Student: What surface does this minibinder cover?

Tutor: It covers a patch of helices and loops on an ABC transporter family protein, where leucines and phenylalanines lie among arginines and other polar residues. All structures and binding outcomes here are computed predictions, not measurements.

Student: The target sequence is: MIELDAVHRRYEMNGQAVNALAGVDLKIAAGEFVAITGASGSGKSSLLNILGCLDRPTRGRYLIEGRDVAALDDEAASDIRNRRIGFVFQSFHLLPRLSVMENVLLPLRFNREPPPGSVERARELLARVGLGERSEHRPSELSGGQQQRAAIARALLLRPALLLADEPTGNLDSKSAADVLDLIEEVHDGGQTVVLVTHDRDLAARAPREVRLHDGKVDHDSAA

The starting binder, with three helices, is: GDPMLDALDLIAQLTNKEMNKIWLMFLMAFKRLAETGSMELDMEDLDKVAEEIEKLVEEKRAQ

Here is the predicted structure of the unmutated complex.
Amino acid sequence: MIELDAVHRRYEMNGQAVNALAGVDLKIAAGEFVAITGASGSGKSSLLNILGCLDRPTRGRYLIEGRDVAALDDEAASDIRNRRIGFVFQSFHLLPRLSVMENVLLPLRFNREPPPGSVERARELLARVGLGERSEHRPSELSGGQQQRAAIARALLLRPALLLADEPTGNLDSKSAADVLDLIEEVHDGGQTVVLVTHDRDLAARAPREVRLHDGKVDHDSAA
Amino acid sequence: GDPMLDALDLIAQLTNKEMNKIWLMFLMAFKRLAETGSMELDMEDLDKVAEEIEKLVEEKRAQ
């Protein structure tokens, strides 16, 4: 479960205060698929940074799995980010000198106590995303859609509590975009909590719940 | 020959705190490239990650 309670984010730009988030209240149950939408300047990017533990609220609480991340020290918050949150960005970010399999396994290199069976899980994930025959390929041998599918497999390796996807199809043609979204829906159908951050209404329509931001606040929540 | 591949082999010598720092550096590099609209990873960002790994390992050996 994800819970935001009166979350604010304020910072200074050119000597002026900017209230990027101005009191966000939001609860997301385990296994939900939620699209967060809004125009440029609505607070989408700031909310994504808070949800991803890439930034901290100025005020309020952010609970993930019952732990208030805003109250944790930097080390504990980093552990949550690294183990409990999977990231998918608009750019695919596969390391070009690593094979597809080595890219999927990359989070494992940053875990002193890797779960047993993680290599077998990486193979299973690659098969699930349609890349079972390409594990030894380099990123340059993959289409953009295939690279994004590999990035999704990487994000799922450590069984995250949250898959956080930021404009995950923004650099893809329409066919590849649909295929990536079908994969995200399949991942959600398997029980994964998914938050999709996008300005694209067609992408947002794929999620059963939409949360729209305006001026740093929730303007509409289709589940309310 | 590849500085990033060499540095990745050193990660096992890092503490958990240091590993978390390096992973955050990867995520921030990924996020910055997404914000710029680049479809490919910037090799300069990877060089910075590799340099930090080597620096942390060197600091341990100097203790």

What does N20E do in the binder's second helix?

Tutor: It is predicted to bind far more weakly. Binder Asn20 rests against target Ser78 and hydrogen-bonds to Asp79 and Asn82. The mutant cannot be placed reliably, but repulsion between glutamate and Asp79 is a plausible cause.

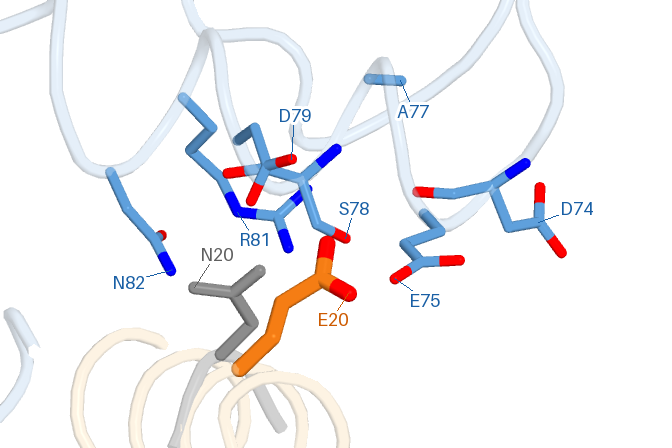
N20E is overlaid on the starting pose near target Ser78, Asp79 and Asn82, with the old side chain gray, the new one orange and target residues blue. Throughout, dashed lines are the polar contacts of just the one model drawn; some don't hold up in repeat predictions, and the text doesn't count them.

Student: And D9Q with L24W?

Tutor: That design comes out far behind the start in the prediction. Binder Asp9 originally forms a salt bridge with target Arg109, while binder Leu24 lies against Arg81. Lost charge or added bulk could be responsible, but no dependable complex emerges.

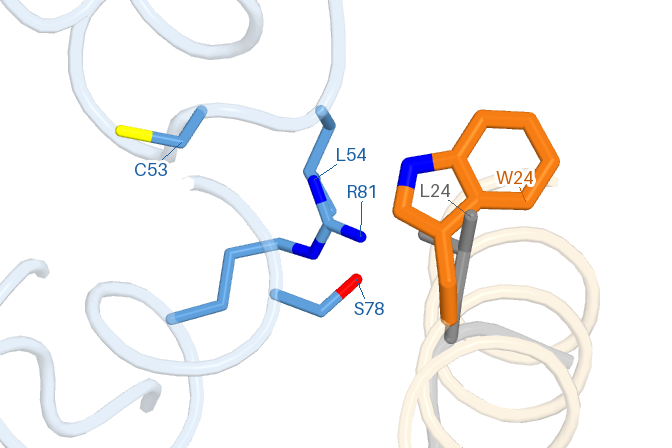
L24W is shown near target Leu54 and Arg81.

Student: What about L27A?

Tutor: It is predicted to impair binding greatly, leaving the binder's placement uncertain. Leu27, midway along the second helix, nestles against target Leu54, Arg81 and Phe87. Alanine is probably too short to fill that space.

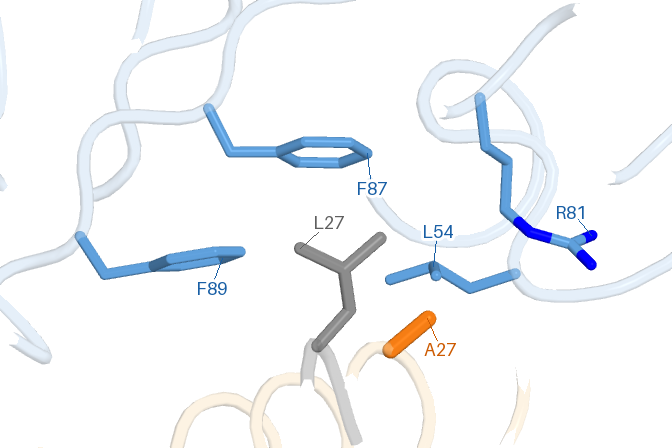
L27A is shown with target Leu54, Arg81 and Phe87.

Student: How do I11L and L14Q fare together?

Tutor: They fall far behind in the prediction, so the start remains the running best. Binder Ile11 touches target Arg109 and Phe110, and the backbone of binder Leu14 hydrogen-bonds to Arg112. Altered shape or polarity may disturb this corner, though there is no trustworthy structure to check.

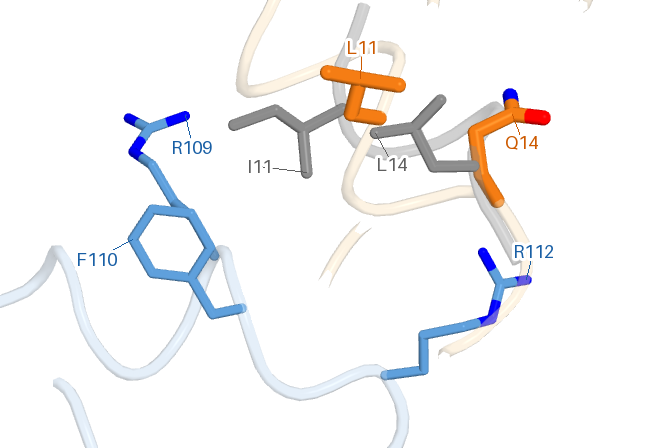
I11L and L14Q appear beside target Arg109, Phe110 and Arg112.

Student: What about A34N with M43R?

Tutor: Predicted binding is about unchanged, and neither is kept. Binder Ala34 only grazes the target, whereas Asn34 meets Phe89 and hydrogen-bonds to Asp166 and the Gln90 and Ser91 backbones. Binder position 43 loses a faint contact with target Pro96, and binder Leu46 leaves Leu95. Gains and losses may cancel.

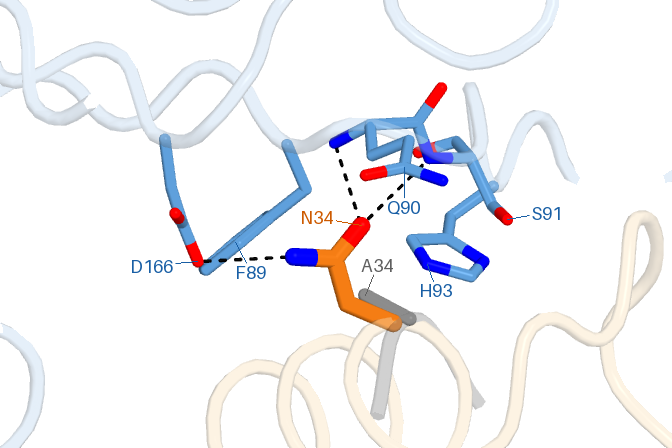
A34N is shown with target Gln90, Ser91 and Asp166.

Student: And N16Q?

Tutor: It is predicted to improve binding and becomes the running best. Asn16, early in the second helix, hydrogen-bonds to target Asp79. Gln16 instead reaches the backbones of target Phe110 and Arg112, while binder Met19 gains contact with Asn111. The extra methylene probably brings the amide within range of that loop.

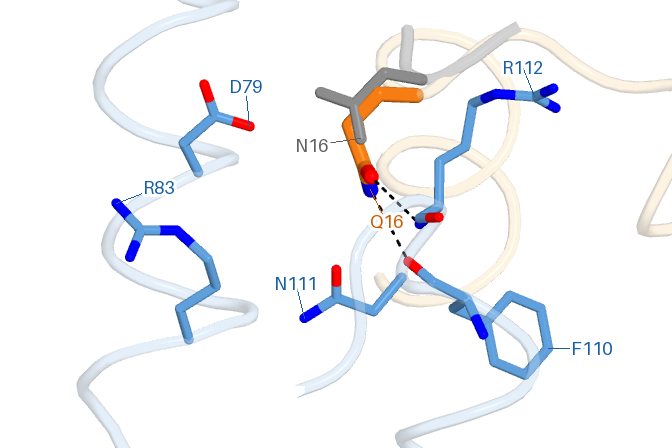
N16Q appears among target Asp79, Phe110 and Arg112.

Student: What does adding I11A and A34S do?

Tutor: The design comes out ahead in the prediction, and both carry forward. Binder Ala11 still touches target Phe110, and its smaller size may help binder Leu8 settle against Leu106, Arg109 and Phe110. Binder Ser34 adds hydrogen bonds to the target's Gln90 and Ser91 backbones, although bonds to His93 and Asn49 disappear elsewhere. Neither mutation can be credited alone.

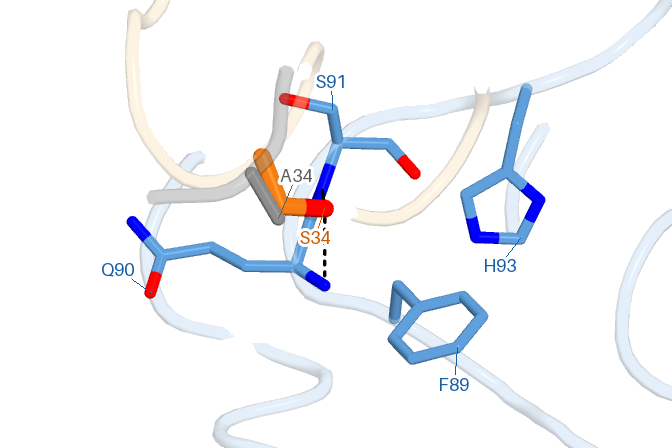
A34S is shown beside target Gln90 and Ser91.

Student: How about D2Y?

Tutor: It is predicted to bind more weakly than the running best. Asp2, near the binder's amino terminus, forms a salt bridge with target Arg97. Tyrosine keeps the contact but cannot pair charges, which likely explains the decline.

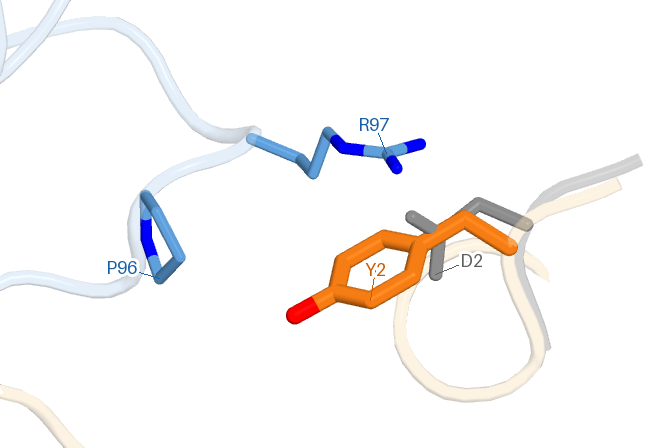
D2Y appears near target Pro96 and Arg97.

Student: And D9Y with L24W?

Tutor: The pair comes out behind in the prediction. Binder position 9 only brushes target Arg109 before and after, and tryptophan, like leucine, lies against target Arg81. These contacts explain little. Both designs containing Trp24 lose, which casts suspicion on its bulk without isolating it.

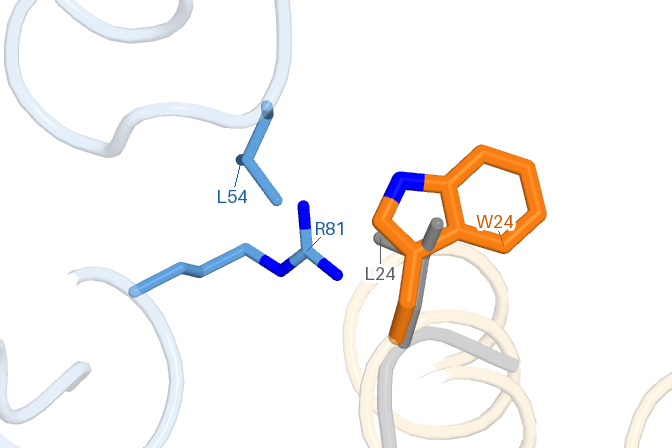
L24W is shown with target Leu54 and Arg81.

Student: What happens with K31G?

Tutor: Predicted binding is far weaker, with no reliable arrangement of the complex. Binder Lys31 leans on target Phe89. Glycine removes that side chain, and its flexibility may also destabilize the second helix.

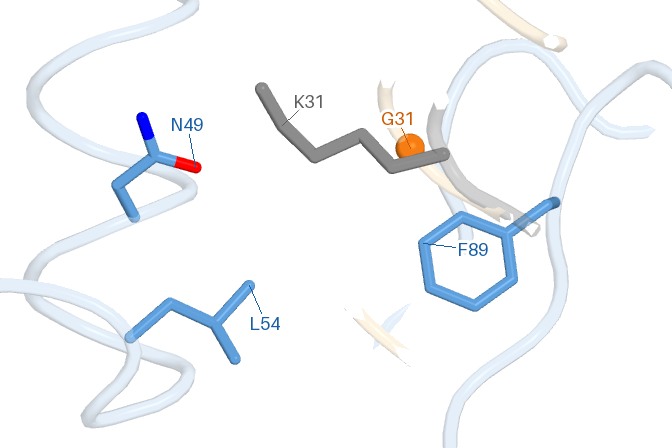
K31G appears near target Asn49, Leu54 and Phe89.

Student: And D42Y, in the third helix?

Tutor: This design is predicted to bind more tightly and becomes the running best. Binder Asp42 has no lasting target contact, but Tyr42 lies against target His93 and hydrogen-bonds to the His93 and Leu94 backbones. Tyrosine's long ring and terminal hydroxyl seem to suit this loop. Binder Met43 and Ile53 also gain contacts, with target Pro96 and Phe110 respectively.

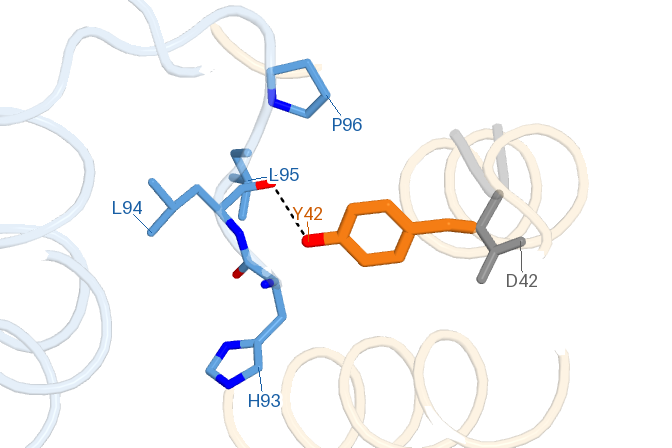
D42Y is shown beside target His93 and Leu94.

Student: What does S34G do?

Tutor: It comes out about level in the prediction, so serine stays. Glycine gives up the hydrogen bonds to target Gln90 and Ser91, suggesting that they add little net benefit, perhaps because water serves those groups equally well.

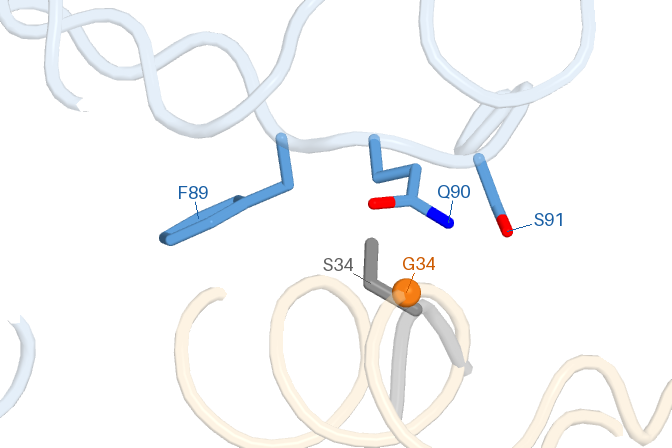
S34G appears with target Phe89, Gln90 and Ser91.

Student: How about M19W with F30V?

Tutor: Together they are predicted to impair binding severely. Binder Met19 touches target Phe110, Asn111 and Arg112, while tryptophan keeps only Phe110. Binder Phe30 sits among target Phe89, His93, Leu95 and Arg154, and the shorter valine misses Leu95 and Arg154. Poorer fit at either site could account for the drop.

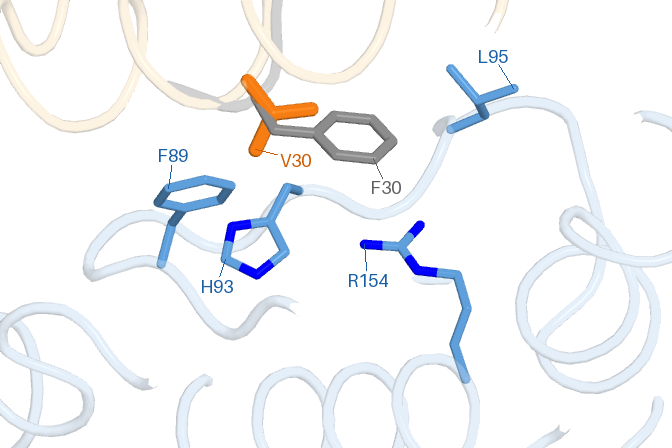
F30V is shown among target Phe89, His93, Leu95 and Arg154.

Student: And Q16R with I53V?

Tutor: The prediction hardly moves, and neither is kept. Binder Gln16 hydrogen-bonds to target Arg83 and the Phe110 and Arg112 backbones. Arginine instead forms a salt bridge with target Asp79, possibly offset by the like charge of nearby Arg83. At binder position 53, valine loses most of isoleucine's contact with Phe110.

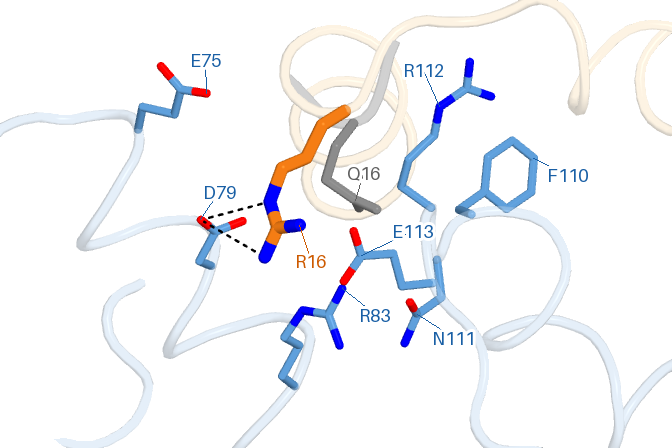
Q16R appears near target Asp79, Arg83 and Arg112.

Student: What about D9P?

Tutor: Predicted binding stays much the same, so the running best stands. Aspartate and proline both merely skim target Arg109. Proline often disrupts helices, and the contacts do not explain why the binder's first helix tolerates it.

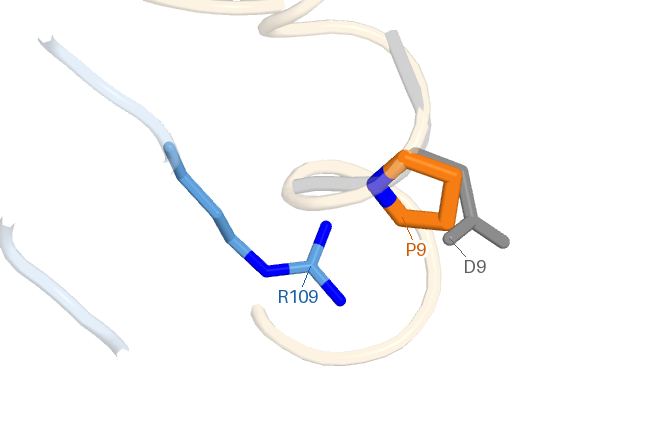
D9P is shown beside target Arg109.

Student: Which design is best overall?

Tutor: The one carrying I11A, N16Q, A34S and D42Y, which comes out far ahead of the start in the prediction: GDPMLDALDLAAQLTQKEMNKIWLMFLMAFKRLSETGSMELYMEDLDKVAEEIEKLVEEKRAQ

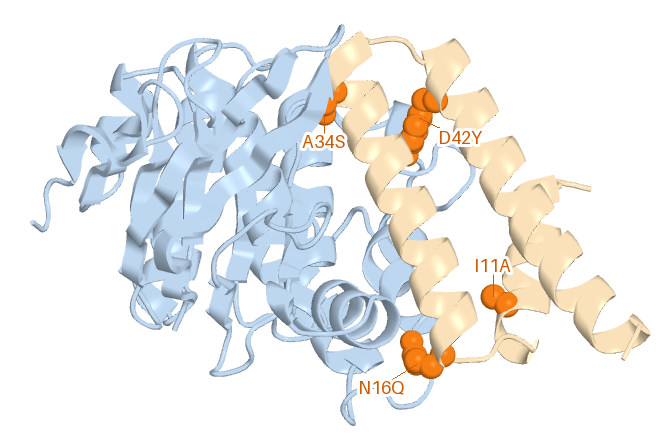
The whole complex shows the target in pale blue and the binder in pale orange, with side chains changed from the start as orange spheres.

Student: So what does this target want from a binder?

Tutor: The predictions favor a hydrophobic face on the binder's second helix, where Met19, Trp23, Phe26, Leu27 and Phe30 cover the surface around target Phe87, Phe89, Leu95 and Phe110. Around it, they favor a neutral amide at binder position 20, an acid at 2 facing target Arg97, and glutamine at 16 and tyrosine at 42 to reach the target's backbone. Alanine at 11 and serine at 34 are favored as a pair, though 34 tolerates glycine.

They argue against placing glutamate beside target Asp79 or stripping the side chains from binder Leu27 or Lys31. Tryptophan at binder position 19 or 24, valine at 30, and I11L with L14Q also look unfavorable, although that evidence comes only from paired mutations.